User: The target is D-alanine--poly(phosphoribitol) ligase subunit 2 from Pseudonocardia: MNHVGAPSESVEARVRGIVEDLLTVSVVSVDVDLVDTGLLDSLALVTIIGGMEDEFGCELPLEEFDPSDFRTITGIAAFVQRVGVAEALPSAAADA
The starting antibody Fv is: VH: DVQLQESGPGLVKPSQSLSLTCTVTGYSITSEYNWNWIRQFPGNELEWMGYISRRGRTYYNPSLKSRISITRDTSKNQFFLQLNPVTTEDTATYYCARIVTVDDDEIYWGQGTLVTVSA VL: DIKMTQSPSLMSASPGEKVTMTCSASSSRSAVYWYQQKPRSSPKPWIYLTSNLESGVPARFSGSGSGTSYSLTISSMEAEDAATYYCQQPYIMTITFGAGTKLEIK

Computed backbone of the complex, before any changes:
Amino acid sequence: MNHVGAPSESVEARVRGIVEDLLTVSVVSVDVDLVDTGLLDSLALVTIIGGMEDEFGCELPLEEFDPSDFRTITGIAAFVQRVGVAEALPSAAADA
Amino acid sequence: DVQLQESGPGLVKPSQSLSLTCTVTGYSITSEYNWNWIRQFPGNELEWMGYISRRGRTYYNPSLKSRISITRDTSKNQFFLQLNPVTTEDTATYYCARIVTVDDDEIYWGQGTLVTVSA
Amino acid sequence: DIKMTQSPSLMSASPGEKVTMTCSASSSRSAVYWYQQKPRSSPKPWIYLTSNLESGVPARFSGSGSGTSYSLTISSMEAEDAATYYCQQPYIMTITFGAGTKLEIK
């Protein structure tokens, strides 16, 4: 069992925490389109990717990036699960 | 009906520590949102000081980073500001607030408390 | 280093006039939030996510903008609209307020 961030948090909950912390915003609905709100631009996206790599302890394969994956917290979480295998790899191996 | 209420001393001497409490009713500070301290100077300029997140992480205005600490007591549903040391330039009205949400009617400010830093 | 500029710092309008005030950032940023503040009161949420009115805000108010330029518009000034208006922008682990536009009734 590997604890990164809060114990027993789902990937979606961890991604939400990263997005909220880095964008300085509260996003209660994980399906809100962050691009439509104006809160997510290209610099913010790069920052969130870096935060996710730090949280999960791995590099994300950006060549598999689909911009539509990154419009919502749900989409980002699905991307991380699809490409990073965050639960199956030592992606959270960084000791806090 | 979420309410935030600031409390603490209204007068602090220079070089000492300013300590304020925000008491939150109607909502748990660990459920959602970021819980902020904001101050307004006598000339009406607003300055975001920092926040503590629902997860307990803190983020501070870089201009205050060496002097500020924000903490919480989740059992009392309170969060706290400490600013140390203070000068007369820290005289301001201090607000606690829940701000920057994506939904309507989720932003709340306290009434504010005036803190005067004076010898 | 984020800087928000509100313009004008002070303006007056007669009842019925259209009022427009601006908020600009030093570089392209995210959405803005607007607050109304009257003397001896805390800032009151007014517009969130650039263009959405908070509950109870009169329909004569509107917000718009993107990138570096945002505005708050009152289609027809009323005496109760006299106040100071602040814009605020969250971005990359920071929150910044503009210096405010004071709006007075003529």
Where does it sit?

Expert: It covers the target's helical stretch around Arg16, Glu20 and Asp21, the loop from Thr24 to Val28, and a patch from Thr37 to Thr47. Antibody residues are marked heavy or light and numbered sequentially along each chain; unmarked residues are the target's. Every structure and outcome here is computed, not measured.

User: Any binding penalty from heavy Arg55Asn + Tyr59Phe + Asp103Arg?

Expert: Yes, a large predicted one, with no reliable pose. Heavy Asn55 cannot keep the arginine's salt bridge to Asp21, and heavy Phe59 lacks the hydroxyl that bonded to the same aspartate. Heavy 103, beside Val28, also reverses charge. The three effects cannot be separated.

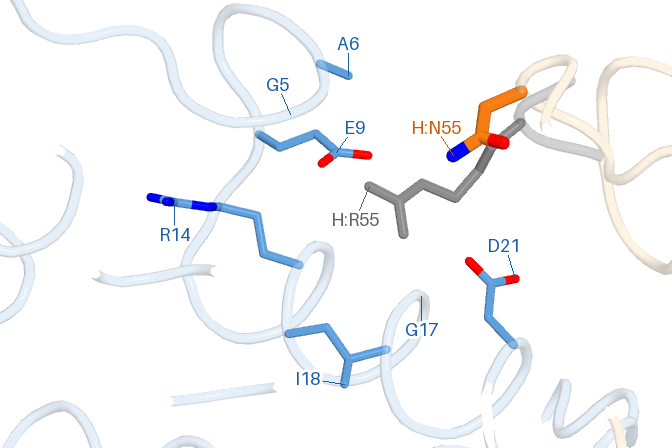
Heavy Arg55Asn overlaid on the earlier pose near Gly17 and Asp21, with the old side chain gray, the new one orange and target residues blue. Each close-up shows one of several predicted models, with close polar atoms joined by dashes; the discussion ignores those that don't recur across predictions.

User: Claim: the light Ile95Ser mutant binds better than the current lead. Agree or disagree?

Expert: Disagree; it is predicted to bind far worse, and its placement is uncertain. Light Ile95 only grazes Thr24, which hardly explains so much. Its hydrophobic bulk may support the light CDR3 loop.

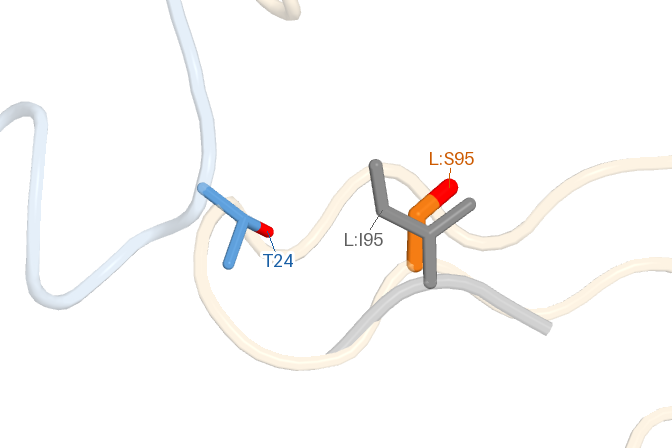
Light Ile95Ser overlaid on the earlier pose beside Thr24.

User: What verdict would you give heavy Glu32Asp + Arg54Tyr?

Expert: Favourable; predicted binding goes up, and this becomes the current lead. Heavy Asp32 keeps the salt bridge to Arg16, while its shorter side chain no longer crowds the negative Glu20. Heavy Tyr54 trades a salt bridge with Glu20 for a hydrogen bond and removes a positive charge near Arg16. Less repulsion plausibly helps, though neither mutation is tested alone. Elsewhere, heavy Asp103 gains a bond to Ser29, and light Ala31 lets go of Gly38.

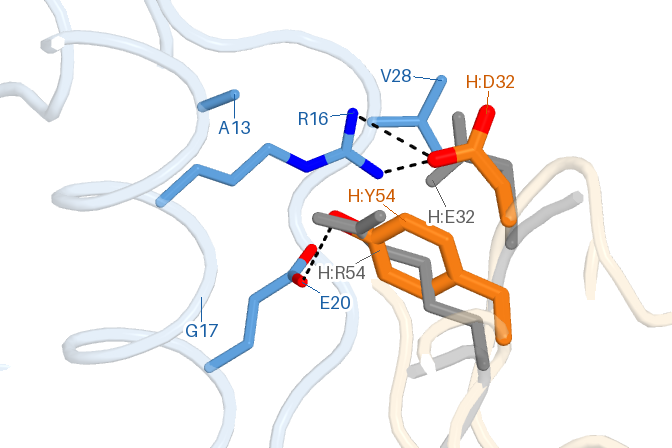
Heavy Glu32Asp + Arg54Tyr with Arg16, Glu20 and Val28.

User: Does light Ser30Val + Leu49Phe carry a penalty?

Expert: Yes, a heavy one in the prediction, which finds no dependable pose. Light Ser30 skims Gly38 and Leu39, and light Leu49 rests against Thr37 and Leu39. Both replacements are bulkier, so crowding is possible.

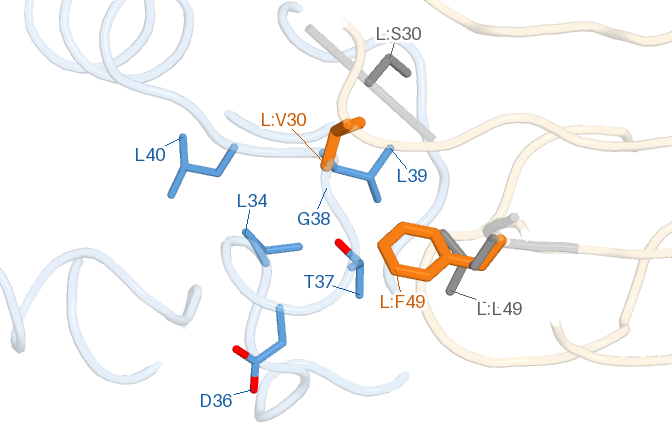
Light Ser30Val + Leu49Phe overlaid on the earlier pose near Thr37, Gly38 and Leu39.

User: Suppose I claim heavy Tyr33Asp + Ile99Gly beats the current lead.

Expert: I disagree; it is predicted to bind worse. The heavy Tyr33 ring lies against Ser26 and Val28, whereas aspartate offers only a hydrogen bond to Ser26. Heavy Gly99 gives up a faint touch on Ser26 and may loosen its loop. Heavy Asn34 and Asp103 also lose their bonds to Ser26 and Ser29, and new packing elsewhere apparently fails to compensate.

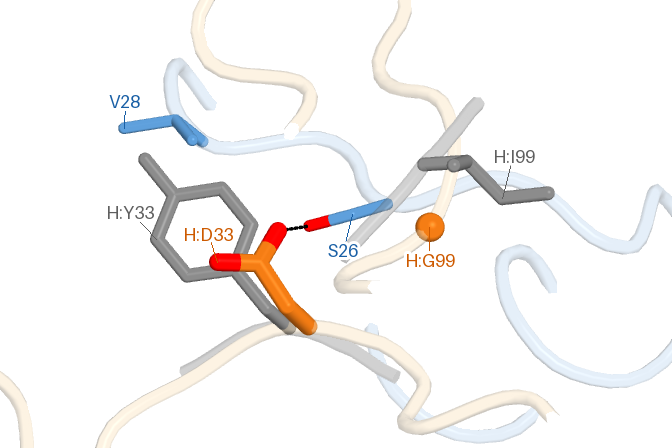
Heavy Tyr33Asp + Ile99Gly beside Ser26 and Val28.

User: Your verdict on heavy Tyr33Met + Tyr54Phe + light Tyr91Thr?

Expert: Unfavourable; predicted binding drops sharply and the pose is unresolved. The mutations remove the heavy 33 ring from Ser26 and Val28, and the heavy 54 hydroxyl from Glu20. Light Tyr91 bonds to Thr24 through its backbone, which threonine could in principle preserve. No single cause stands out.

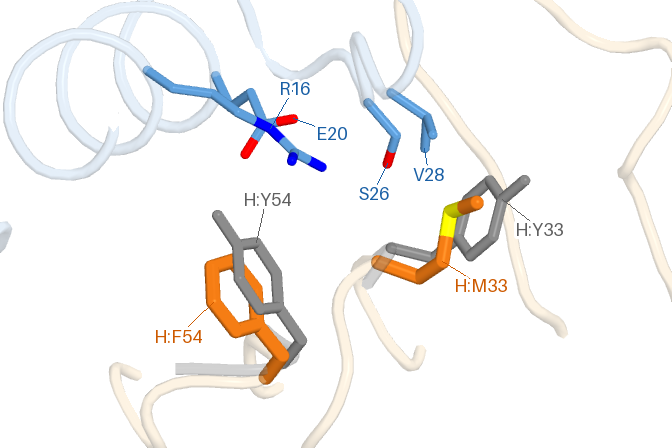
Heavy Tyr33Met + Tyr54Phe overlaid on the earlier pose near Arg16, Glu20, Ser26 and Val28.

User: Any penalty from heavy Asp103Glu?

Expert: None predicted, and no bonus either, so the current lead stays. The longer side chain keeps the charge but exchanges the Ser29 hydrogen bond for glancing contact with Ser29 and Val32. Light Arg29 also leaves Asp41. Neither lost contact seems essential here.

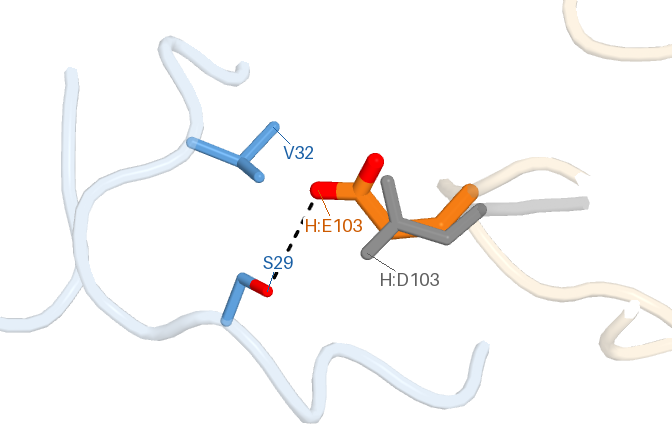
Heavy Asp103Glu near Ser29 and Val32.

User: Claim: heavy Thr101His + light Pro90Asn makes a better binder. Agree?

Expert: No; the prediction is far worse, without a trustworthy pose. Heavy Thr101 only brushes Ser26, and light Pro90 just reaches Leu23, Thr24 and Leu39. Those contacts explain little, but replacing proline could relax the shape of light CDR3.

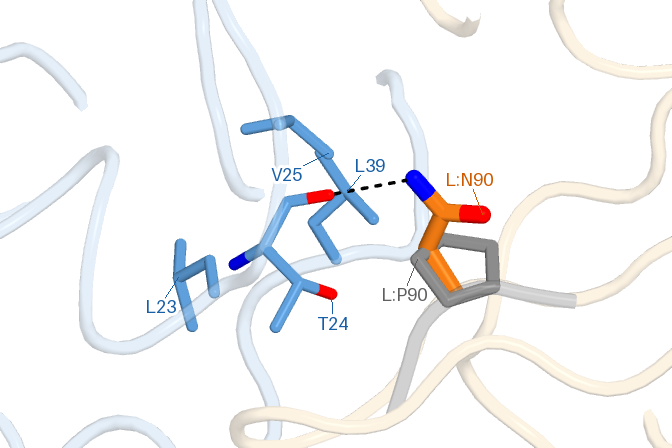
Light Pro90Asn near Leu23, Thr24, Val25 and Leu39.

User: How would you judge heavy Asp32Lys + Tyr54Met?

Expert: Unfavourable; modelled binding falls steeply, and no clear pose emerges. Lysine puts a positive charge where heavy Asp32 pairs with Arg16, and methionine lacks the hydroxyl that heavy Tyr54 offers Glu20. Repulsion from Arg16 is a reasonable suspect.

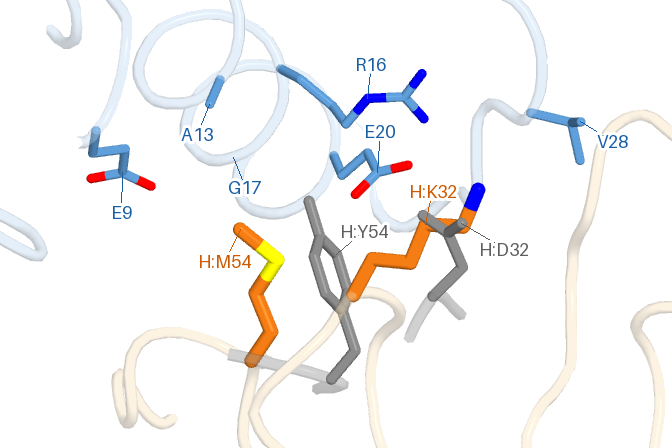
Heavy Asp32Lys + Tyr54Met with Arg16, Glu20 and Val28.

User: Is there a penalty for heavy Tyr59Ile + Thr101Ile + light Arg29Asn?

Expert: None; it is a large predicted bonus, and this becomes the current lead. Heavy Ile59 gives up the tyrosine's hydrogen bond to Asp21, but heavy Tyr51 gains one to that residue. Heavy Ile101 sits more firmly against Ser26 than threonine does, while heavy Val102 gains a backbone bond to Ser26 and contact with Val25. Light Asn29 leaves Asp41 and just grazes Gly38.

A closer fit of heavy CDR3 along the target loop may outweigh the losses, which include heavy Tyr33's contact with Ser26. The credit belongs to the three mutations together.

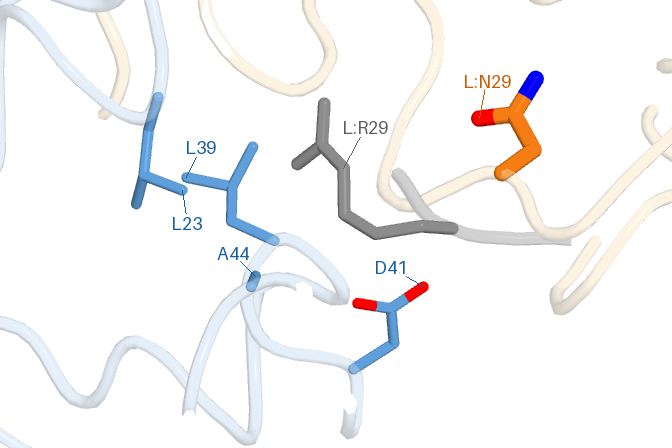
Light Arg29Asn near Leu23, Leu39, Asp41 and Ala44.

User: Claim: heavy Tyr51Phe + light Leu49Trp improves on the current lead. Agree or disagree?

Expert: Disagree; predicted binding is far worse, with no credible pose. Heavy Phe51 lacks the hydroxyl that bonds to Asp21, and light Trp49 brings a double ring to where leucine meets Thr37. Either the lost bond or the bulk could be responsible.

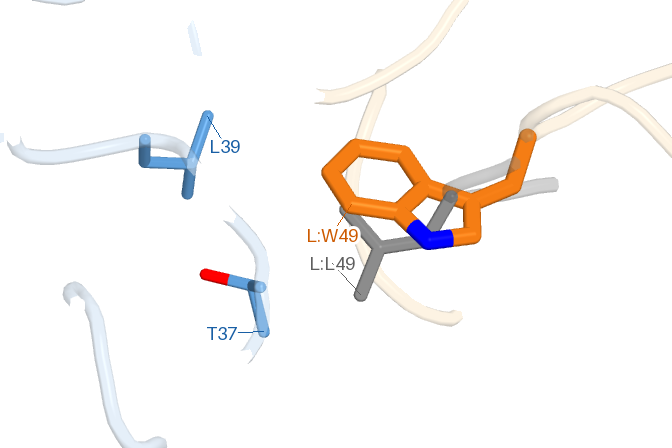
Light Leu49Trp beside Thr37 and Leu39.

User: What is the verdict on heavy Val102Leu + light Leu49Phe + Met93Arg?

Expert: Unfavourable; predicted binding goes far down and the placement is unreliable. Heavy Val102 nestles among Val25, Val27 and Leu39, where leucine may fit poorly. Light Arg93 brings charge to a hydrophobic contact with Leu22. Light 49, beside Thr37, again turns aromatic, although always in company with other mutations.

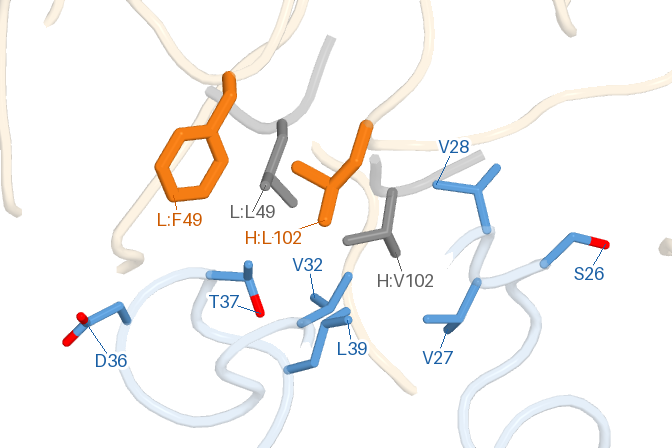
Heavy Val102Leu + light Leu49Phe near Val27, Thr37 and Leu39.

User: Any binding penalty from heavy Ile107Pro?

Expert: None; it is a predicted bonus, and this mutant becomes the current lead. Neither side chain makes lasting contact with the target, but heavy Val102 now also reaches Val32. Proline restricts the backbone, so it may help indirectly by shaping heavy CDR3.

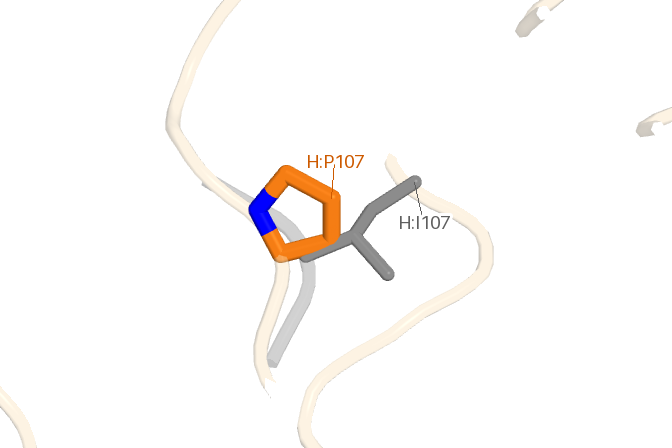
Heavy Ile107Pro, with no target residue close enough to draw.

User: Would you agree that heavy Asn34Tyr + Ile59Leu + light Ala31Leu binds better?

Expert: No; it is predicted to bind far worse. Heavy Tyr34 swaps a bond to the Val25 backbone for contacts with Glu20 and Ser26 and a bond to Asp21, while heavy Tyr51 loses its own Asp21 bond. Heavy Leu59 meets Asp21 more loosely than isoleucine does. Light Leu31 reaches Leu39 but loses the backbone bond to Gly38. The larger side chains seem to displace better contacts than they create.

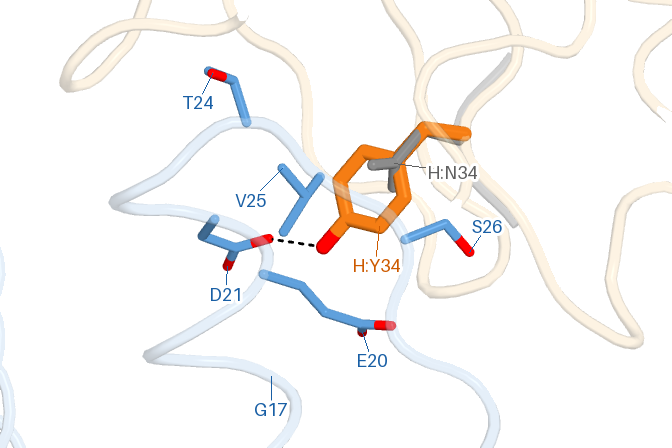
Heavy Asn34Tyr among Glu20, Asp21, Val25 and Ser26.

User: And your verdict on light Pro90Ile?

Expert: Unfavourable; computed binding drops a long way. Proline lies against Thr24 and Val25, while isoleucine keeps Val25 and exchanges Thr24 for Leu39. That modest shift hardly explains the size of the drop. Since asparagine here also appears in a poorly scoring mutant, proline's backbone constraint may be what matters.

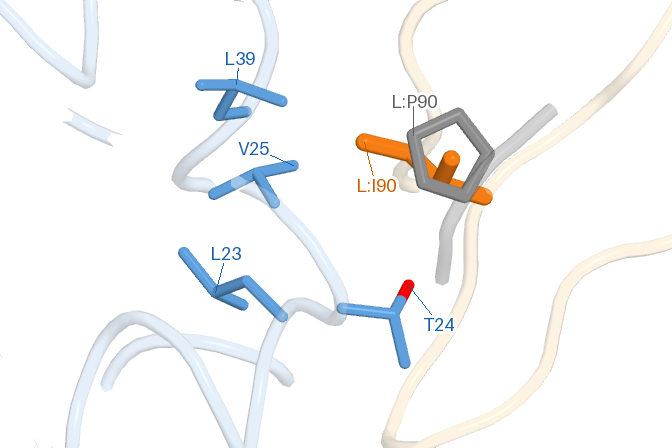
Light Pro90Ile near Thr24, Val25 and Leu39.

User: Does light Met93Leu cost anything?

Expert: No predicted penalty, and no bonus either; the current lead stays. Leucine keeps both the backbone hydrogen bond and the packing with Leu22. A similarly sized hydrophobic side chain apparently does the same job.

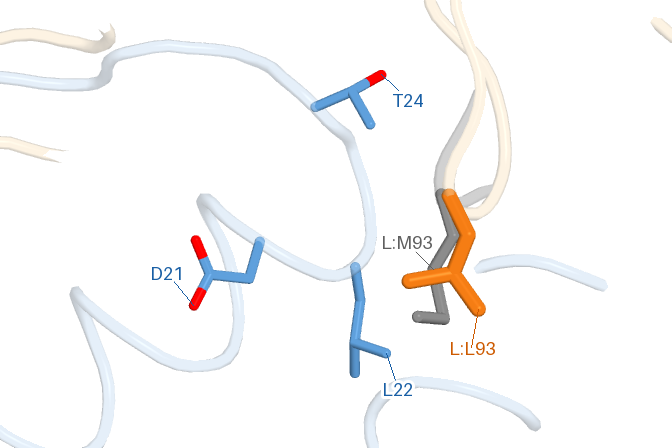
Light Met93Leu beside Asp21, Leu22 and Thr24.

User: Claim: heavy Tyr33Glu + Asp103Asn outdoes the current lead. Agree or disagree?

Expert: Disagree; it is expected to bind far worse, and its pose is doubtful. Heavy Glu33 replaces the ring against Val28 with a charge. Heavy Asp103 now bonds to the backbone of Val28 and Ser29, and neutral asparagine may accept those bonds less well. Either could contribute.

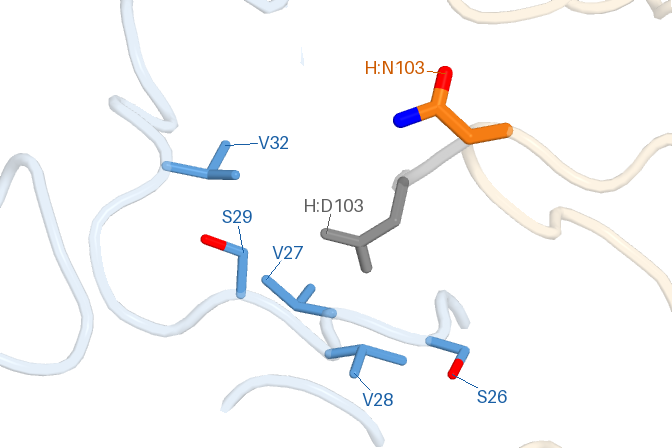
Heavy Asp103Asn overlaid on the earlier pose near Val28 and Ser29.

User: What verdict would you give heavy Asp32Gly + Asp103Gln?

Expert: Unfavourable; predicted binding falls greatly, with no convincing pose. Heavy Gly32 escapes the like charge of Glu20, which is close again in the current lead, but forfeits the Arg16 salt bridge. Heavy Gln103 is longer and uncharged where aspartate grips the Val28 and Ser29 backbone. Their separate costs are unknown.

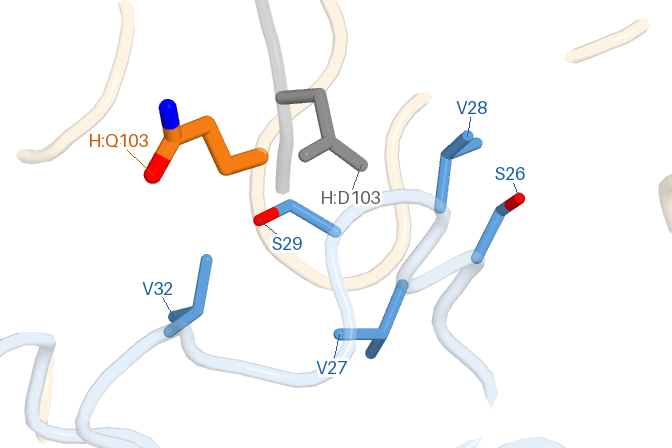
Heavy Asp103Gln overlaid on the earlier pose near Val28 and Ser29.

User: Which design comes out best overall?

Expert: The one carrying heavy Glu32Asp + Arg54Tyr + Tyr59Ile + Thr101Ile + Ile107Pro + light Arg29Asn. It is predicted to bind far better than the start, with a confidently modelled interface.

Its sequence is: VH: DVQLQESGPGLVKPSQSLSLTCTVTGYSITSDYNWNWIRQFPGNELEWMGYISYRGRTIYNPSLKSRISITRDTSKNQFFLQLNPVTTEDTATYYCARIVIVDDDEPYWGQGTLVTVSA VL: DIKMTQSPSLMSASPGEKVTMTCSASSSNSAVYWYQQKPRSSPKPWIYLTSNLESGVPARFSGSGSGTSYSLTISSMEAEDAATYYCQQPYIMTITFGAGTKLEIK

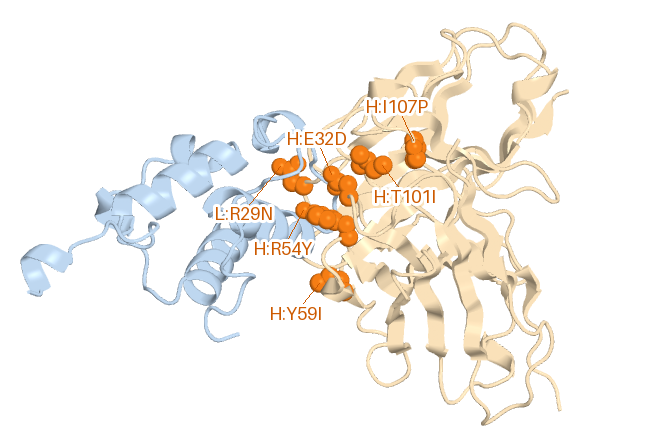
The final complex, with the target pale blue, the antibody pale orange and side chains that differ from the start as orange spheres.

User: So what does this target want from a binder?

Expert: The predictions favor a close fit along the loop from Thr24 to Ser29. Heavy Val100, Ile101 and Val102 supply branched hydrophobic side chains, with 100 and 102 also bonding to Ser26 backbone to backbone. Heavy Tyr33 covers Val28, heavy Asn34 bonds to the Val25 backbone, and an acid suits heavy 103. Heavy Pro107 appears to help from outside the interface.

On the helix, they favor matched charges and hydrogen bonds: heavy Asp32 for Arg16, heavy Arg55 for Glu9, and heavy Tyr51 and Arg57 for Asp21. Heavy Tyr54 and Ile59 arrive in improved mutants, though the tyrosine's Glu20 bond is absent from the final model.

In the light chain, they favor Pro90 and Ile95 at Thr24, and methionine or leucine at 93 against Leu22. Light Tyr91 bonds to Asp41, while light Ala31 and Leu49 cover Thr37 to Leu39.

The clearest things to avoid are light Pro90Ile and Ile95Ser, each predicted to be very costly alone. Evidence from combined mutations also argues, less firmly, against aromatics at light 49, extra bulk at heavy 34 or light 31, and losing the heavy 33 ring, the heavy 51 hydroxyl or the acids at heavy 32 and 103.